Researcher: The target is a MarR family winged helix-turn-helix transcriptional regulator from Sphingomonadales, with this sequence: MDDNAFSDGDYAVLAAFRRDLRRFLRFSEKAAAEVGLTAQQYQVLLSLRAAPNGQLSVGELAEQMLLAPHSASELLSRLEAAGLVVRFKSDVDGRRVDVSISRMGSRIIASLAHSHREELKRLRPMLEALIEGLDAGDRRPEPIALGRSDV

The starting antibody Fv, numbered sequentially along each chain, is: VH: EVQLVESGGGLIQPGGSLRLSCSASEFTFNFKVMTWVRQAPGKGLEWVSIIIGESVIEYADSVKGRFSISRDDSRNTLYLQMNSLRAEDTAVYYCAREVARQTPRGLSFALAIWGQGTMVTVSS VL: QSALTQPPSASGSPGQSVTISCTGTRSDIGEYGAVSWYQQHPGKAPKLIISEVNKRPSGVPARFSGSKSGNRASLTVSGLQTEDEADYYCSSYLDDKFLQVFGTGTKVTVL

A model of the two together, with the target as the first chain:
Amino acid sequence: MDDNAFSDGDYAVLAAFRRDLRRFLRFSEKAAAEVGLTAQQYQVLLSLRAAPNGQLSVGELAEQMLLAPHSASELLSRLEAAGLVVRFKSDVDGRRVDVSISRMGSRIIASLAHSHREELKRLRPMLEALIEGLDAGDRRPEPIALGRSDV
Amino acid sequence: EVQLVESGGGLIQPGGSLRLSCSASEFTFNFKVMTWVRQAPGKGLEWVSIIIGESVIEYADSVKGRFSISRDDSRNTLYLQMNSLRAEDTAVYYCAREVARQTPRGLSFALAIWGQGTMVTVSS
Amino acid sequence: QSALTQPPSASGSPGQSVTISCTGTRSDIGEYGAVSWYQQHPGKAPKLIISEVNKRPSGVPARFSGSKSGNRASLTVSGLQTEDEADYYCSSYLDDKFLQVFGTGTKVTVL
């Protein structure tokens, strides 16, 4: 029969995961706003900071951001005007435009790292409960009670 | 309504140390941009130090090596540790919260919220 | 840290206009510097009245306006009122740094 049917407990775990993810993203948006960044701008800087050599093409960045290329270019123009990224044409491929994080952009991302790390720790109980729910899905499901420690 | 309150000022001899505190009642410090500004009696405002989040810190040259800014998120308190105090450190010390905004002309920073200040007097 | 230069005093009668200059360098004011202005009454903390060269925070009267040209910023108080008697400070940041600099201050007297 359908071994993937959601129990009431499965729906509760999914709802808790989505709520806690929203809480984390709202925290990140508020933290970014304190240093003059939108959530999308913070995510661009984070993506560049994580990239090899601190650099991505505009196309690669648009893909990671789930944005159309023109939307990514507009976002980058605002960041460049604020001195947080630098765009330049590749010497090897003149059609390729690359983006790197600036020294100021790197300092801003670093300033938010500890608070994001601490907030990520709040997700640990929920992530553990989610993993247990996936493992329990290999057995007959039972409802998972609300009020588990991930609240 | 008062959002920032400084404390810990007082009279101290040259070479002494004081720790100033700044408490917030309407927001948490844990990722905020916070600044210390001082004003000697009858003089203008002088920037002292900034902390951005938890890890980006800058000091004015006049205090670098002697002063240390820090925060305690569990107490929602900003600190300024002042060591090797000199007569020229005599001032009212304000804590303030900076607010950053982007404009088409670059980043904009402004000290939007100020405490009422605490007086530090360094005298023999 | 170099201070931005302001005139030490300015005065006007009620209803008139007073303009305060703030002169710096290319590295702090220049084309891209975002200048702030602060009002301080005696014994009180400074209060932000202009940010981003010419933006008024909520609650600041429209008679306060700011502008910038080259390495000079200006604060104008039009329709001067007795409560505008205070010290006024400009501020900006050094390029590529979080190092803030204040102006020398201007005492405005309402005659």

Modeller: Every structure and outcome here is a structural model's prediction, plausible but never measured.

Researcher: Take heavy-chain I52L, A100M and Q102T. Ile52 rests on target Ser111 and Ala100 on target Val35. Gln102 hydrogen-bonds to the target's Gln41 and Gly36 backbone, and meets its Ala82. Briefly, what happens to binding?

Modeller: It is predicted to improve, making this the working design. Leu52 grazes target Val35 and Ser111, Met100 stays against Val35, and Thr102 gives up Gln41 but adds backbone-to-backbone bonding with Gly36. Elsewhere, heavy-chain Lys32 gains a salt bridge to target Glu34, Glu54 a hydrogen bond to target His114, and Leu107 contact with target Met104. A closer fit along the Gly36 loop may help, though no substitution can take sole credit.

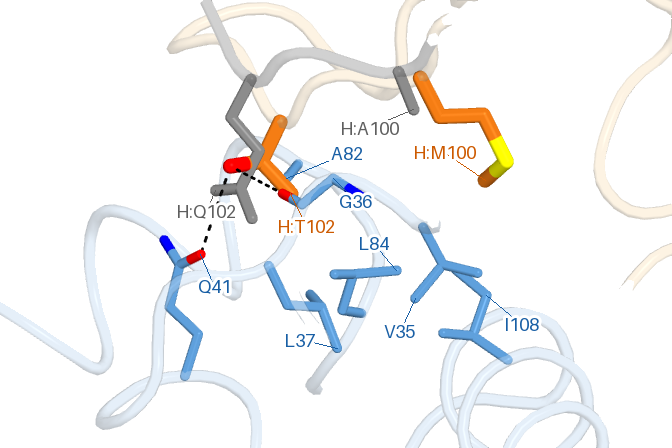
Heavy-chain Q102T and A100M near target Val35, Gly36 and Gln41, with old side chains gray, new ones orange and target residues blue. In every panel, a dashed line is a polar contact in that particular model; the text follows the consensus of the predictions, so the two can differ.

Researcher: Heavy-chain Val56 lies against target Arg107, Ala110 and Ser111, and Glu58 forms a salt bridge with that arginine. Do V56L and E58Y cost us anything?

Modeller: Yes, predicted binding falls sharply, and no reliable complex emerges. Tyrosine cannot supply the charge that pairs with Arg107, and leucine may crowd the helix.

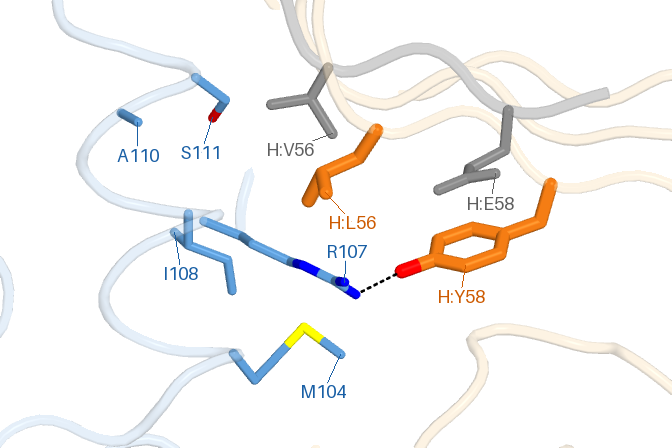
Heavy-chain V56L and E58Y near target Arg107, Ala110 and Ser111.

Researcher: Rate heavy-chain F31Y with light-chain F98D: helps, hurts, or neutral? Phe31 touches target Phe27 and Ser115, and Phe98 touches target Met104 and Arg107.

Modeller: It hurts badly in the prediction, leaving the antibody's placement uncertain. Aspartate is a poor replacement for a ring covering methionine, which may explain it, but this design cannot separate the substitutions.

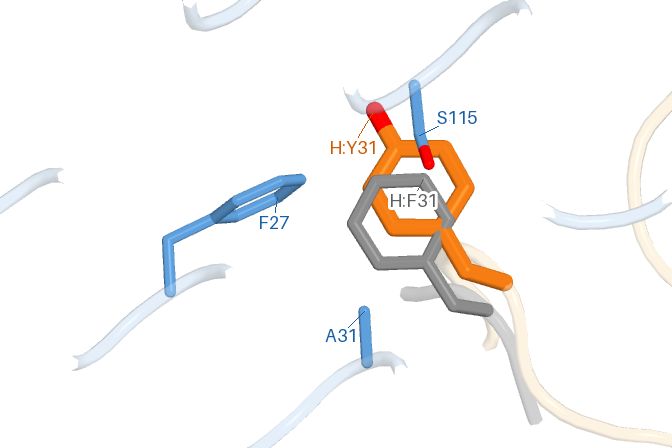
Heavy-chain F31Y, laid onto the earlier design's pose, near target Phe27, Ala31 and Ser115.

Researcher: Heavy-chain Ile57 only brushes target Arg107, as Arg105 does target Ala81. What do I57T and R105K do to binding?

Modeller: They improve it in the model, and both join the working design. The Thr57 backbone now hydrogen-bonds to target Arg107, while Lys105 stays marginal. Heavy-chain Ser55 loses its bond to the target's Ala110 backbone, so CDR-H2 may have settled into a more favorable position.

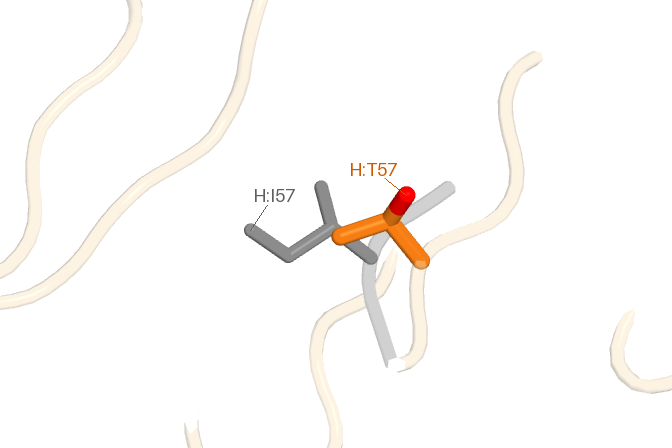
Heavy-chain I57T, with no target residue near enough to draw.

Researcher: Is there a price for heavy-chain F31N and G106W? Phe31 sits against target Phe27, Ala31, Glu34 and Ser115, while Gly106 skims target Ala81 and Ala82.

Modeller: Yes, a heavy predicted loss, with no dependable binding arrangement. Asparagine gives up aromatic surface, and tryptophan may not fit where CDR-H3 had no side chain at all.

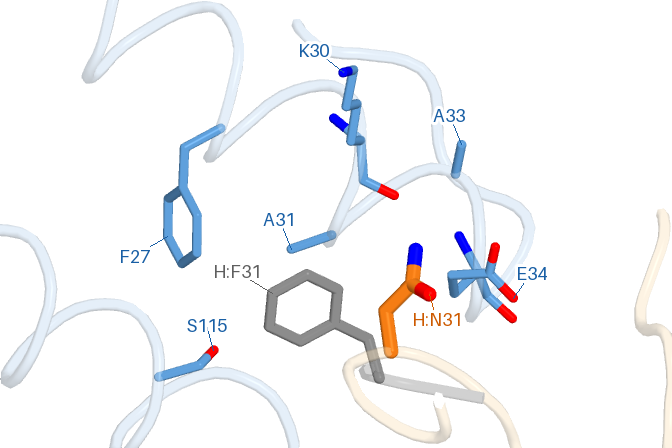
Heavy-chain F31N, laid onto the earlier design's pose, near target Phe27, Ala31, Glu34 and Ser115.

Researcher: How do you rate heavy-chain N30R and F31L with light-chain E31D? Of the old residues, only Phe31 has steady contacts, on that same patch.

Modeller: They are expected to hurt greatly. Leu31 keeps target Phe27, Ala31 and Glu34 but loses Ser115, and light-chain Asp31 makes no lasting contact. Heavy-chain Arg30 lands near target Arg122, so repulsion may outweigh the contacts gained by heavy-chain Leu52, Met100 and Thr102.

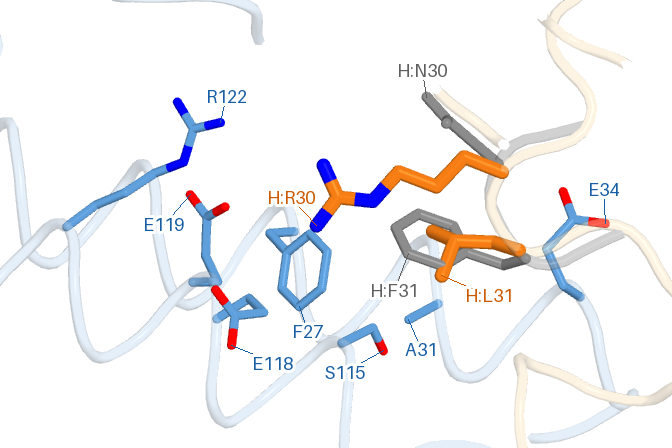
Heavy-chain F31L and N30R near target Phe27, Ala31, Glu34 and Arg122.

Researcher: In CDR-L3, light-chain Asp95 has no steady contact and Lys97 just reaches target Met104. Briefly, D95P and K97S?

Modeller: Predicted binding improves, and the working design takes both. Pro95 stays off the target and Ser97 still only grazes Met104. Heavy-chain Thr102 gains contact with target Ala82, while Glu58 lies less closely against target Arg107 but keeps its salt bridge. These contacts hardly explain the gain; proline may steady the loop.

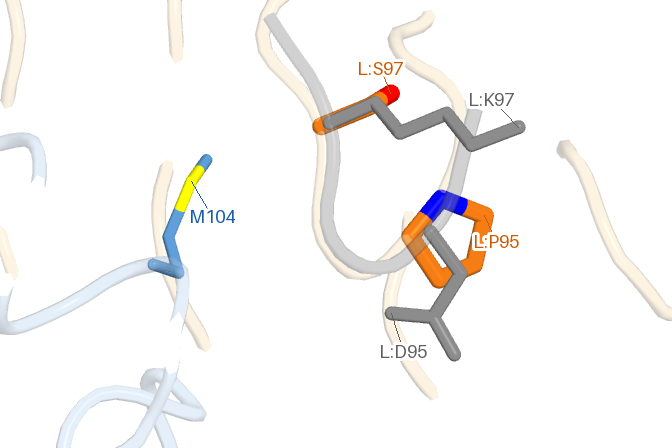
Light-chain K97S and D95P near target Met104.

Researcher: Heavy-chain Arg101 has faint contact with target Gly36, and Gly106 with target Ala81 and Ala82. Do R101L and G106Y cost us binding?

Modeller: Yes, a great deal by prediction, and the model cannot place the antibody reliably. Both designs with a large ring at 106 fare badly, suggesting that the loop needs glycine's size or flexibility, though each carries another substitution.

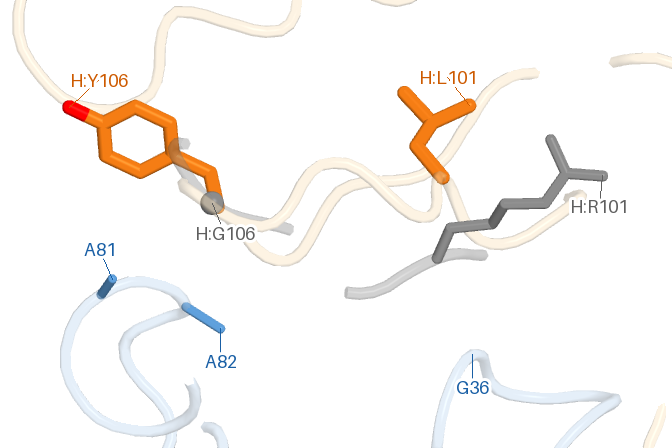
Heavy-chain G106Y and R101L near target Gly36, Ala81 and Ala82.

Researcher: Rate heavy-chain L52Y, T102D and P104F. Leu52 grazes target Val35 and Ser111, Thr102 engages target Gly36 and Ala82, and Pro104 brushes target Arg78 and Ala81.

Modeller: They hurt severely in the model, which finds no trustworthy complex. The rings add bulk, and aspartate puts a charge beside a backbone carbonyl. Any of them could be responsible.

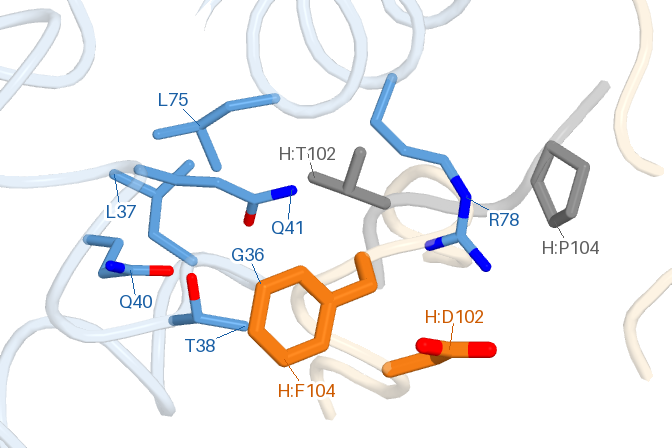
Heavy-chain T102D and P104F, laid onto the earlier design's pose, near target Gly36, Gln41 and Arg78.

Researcher: What about heavy-chain N30G with light-chain F98N? Asn30 has no steady partner, while Phe98 covers target Met104, Arg107 and Ile108.

Modeller: Predicted binding is greatly impaired. Gly30 has no partner either, and Asn98 merely skims target Arg103 and Met104. Light-chain Tyr93 picks up contact with Met104, evidently not enough. As with F98D, losing the ring over this largely nonpolar patch is the likely cause.

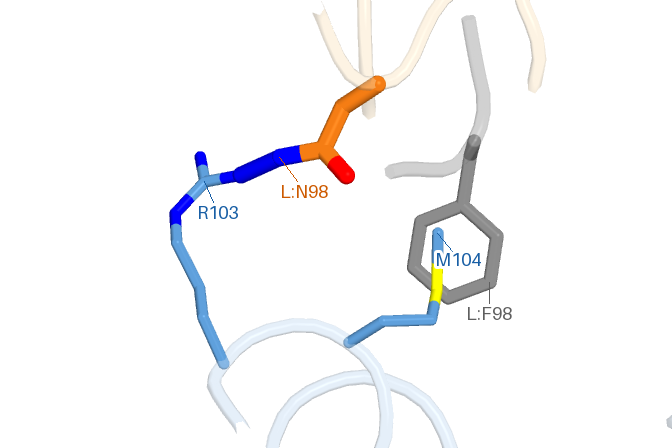
Light-chain F98N near target Arg103 and Met104, with the old binder laid onto the new pose.

Researcher: Do we lose anything with heavy-chain L52F, E58T and T102D? Leu52 and Thr102 sit as before, and Glu58 pairs with target Arg107.

Modeller: Yes, the computed loss is large, with no settled placement. This repeats features of earlier poor designs: a ring at 52, no acid at 58 and aspartate at 102. Each is suspect, but none is isolated.

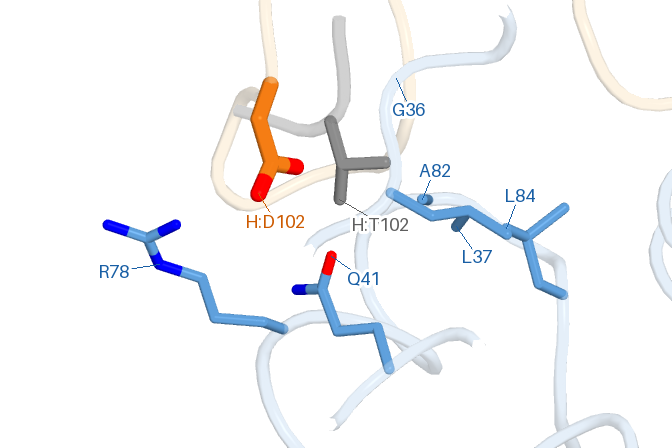
Heavy-chain T102D, laid onto the earlier design's pose, near target Gly36, Gln41 and Ala82.

Researcher: Heavy-chain Leu107 lightly touches target Ala82, Met104 and Ile108, and light-chain Ser97 grazes that methionine. Do L107F and S97Y help, hurt or neither?

Modeller: They are predicted to hurt. Phe107 nestles against target Gly36, Leu84, Met104 and Ile108, and Tyr97 meets target Arg103. Heavy-chain Glu54 also gains a hydrogen bond to target His114, and Glu58 closer contact with target Arg107. The contacts do not explain the decline, though the larger rings might strain the loops.

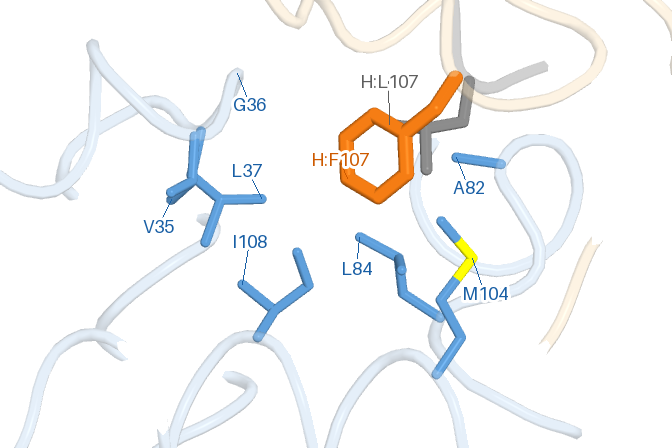
Heavy-chain L107F near target Gly36, Leu84, Met104 and Ile108.

Researcher: Heavy-chain Phe31 still touches target Phe27, Ala31, Glu34 and Ser115, and Arg97 has a salt bridge to Glu34. What is the effect of F31D and R97Q?

Modeller: Essentially none on predicted binding, so the working design stands. Asp31 meets target Ala31, Glu34 and Leu112 and hydrogen-bonds to Ser115. Gln97 only brushes Glu34, and heavy-chain Leu107 gains contact with target Ala82. The new contacts may offset the lost ring and salt bridge.

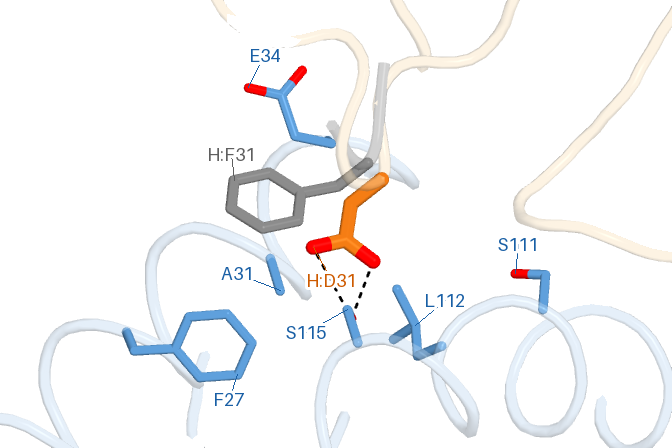
Heavy-chain F31D near target Ala31, Glu34, Leu112 and Ser115.

Researcher: From those same heavy-chain residues and contacts, do F31Y and R97N cost anything?

Modeller: No, modelled binding holds about level, and neither is carried forward. Tyr31 keeps only target Ser115, and Asn97 has no steady contact. Heavy-chain Lys32 may be enough to satisfy target Glu34. This also points to light-chain F98D as the likelier problem in the earlier F31Y design.

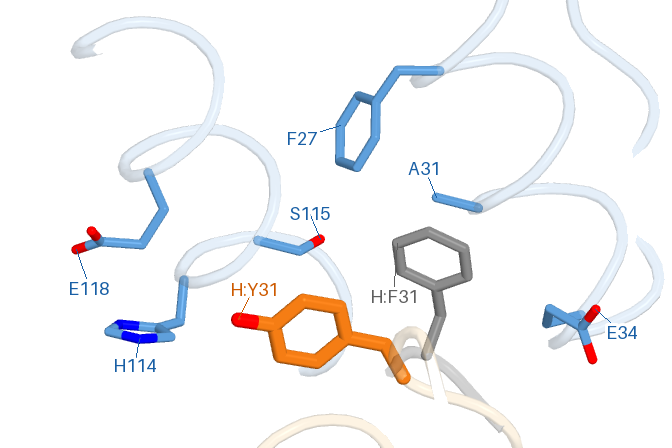
Heavy-chain F31Y near target Phe27, Ala31, Glu34 and Ser115.

Researcher: Rate heavy-chain R101K with light-chain D96E. Arg101 skims target Gly36, and Asp96 skims target Arg103 and Met104.

Modeller: Neutral in the prediction, leaving the working design unchanged. Lys101 still grazes Gly36, and Glu96 only Met104. Both keep their charge at marginal contacts, which probably explains it.

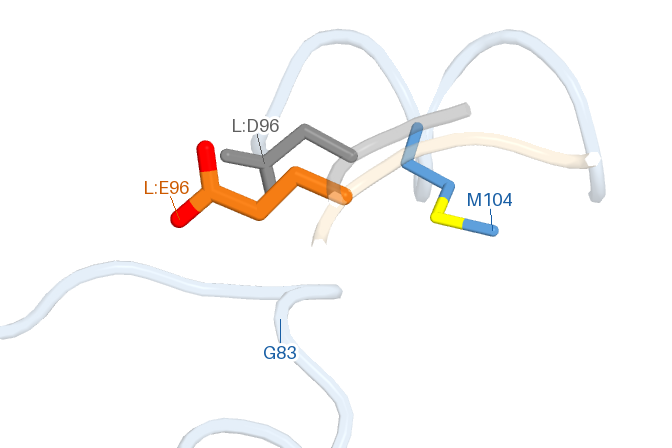
Light-chain D96E near target Gly83 and Met104.

Researcher: Heavy-chain Phe31 has its usual patch, Val33 brushes target Glu34 and Val35, and Glu54 rests on target His114. Briefly, F31R, V33H and E54Q?

Modeller: They sharply impair predicted binding, and no credible complex forms. Histidine may crowd target Val35, arginine may be too long for the patch, and glutamine removes a charge beside His114. Their effects cannot be separated.

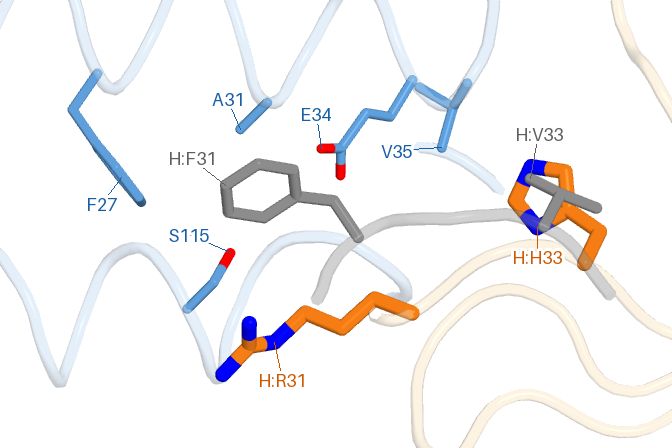
Heavy-chain F31R and V33H near target Phe27, Glu34, Val35 and Ser115.

Researcher: Which design is best overall?

Modeller: The one with heavy-chain I52L, I57T, A100M, Q102T and R105K and light-chain D95P and K97S. It is predicted to bind far better than the start, with moderate confidence in its interface. Its sequence is: VH: EVQLVESGGGLIQPGGSLRLSCSASEFTFNFKVMTWVRQAPGKGLEWVSIILGESVTEYADSVKGRFSISRDDSRNTLYLQMNSLRAEDTAVYYCAREVMRTTPKGLSFALAIWGQGTMVTVSS VL: QSALTQPPSASGSPGQSVTISCTGTRSDIGEYGAVSWYQQHPGKAPKLIISEVNKRPSGVPARFSGSKSGNRASLTVSGLQTEDEADYYCSSYLPDSFLQVFGTGTKVTVL

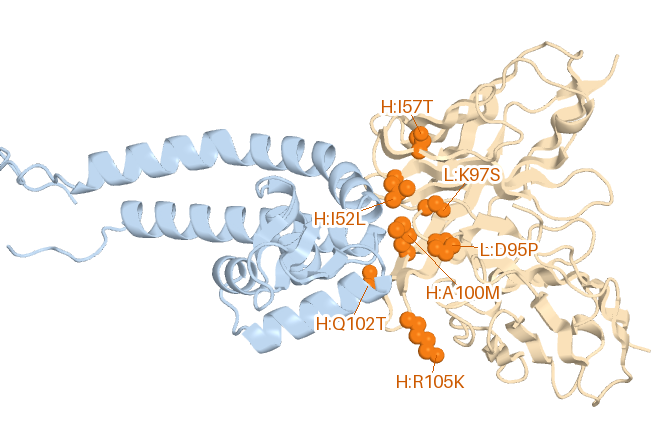
The final complex, target pale blue and binder pale orange, with side chains that differ from the start as orange spheres.

Researcher: What does this target want from a binder?

Modeller: The predictions favor an aromatic ring at light-chain 98 over target Met104, Arg107 and Ile108. On the heavy chain, they favor compact Val56, the Thr57 backbone and an acid at 58 around target Arg107, with Glu54 beside target His114. Nonpolar Met100 and small, neutral Thr102 suit target Val35 and the Gly36 backbone.

Target Glu34 pairs with heavy-chain Lys32 and Arg97, though the arginine appears replaceable. Heavy-chain Phe31 covers the patch around target Phe27, but aspartate and tyrosine are tolerated there alongside substitutions at 97.

The predictions disfavor small polar residues at light-chain 98 and, on the heavy chain, rings at 52 or 106, aspartate at 102, losing the acid at 58, and a positive charge at 30 near target Arg122. All these come from combined substitutions, so each warning is an inference.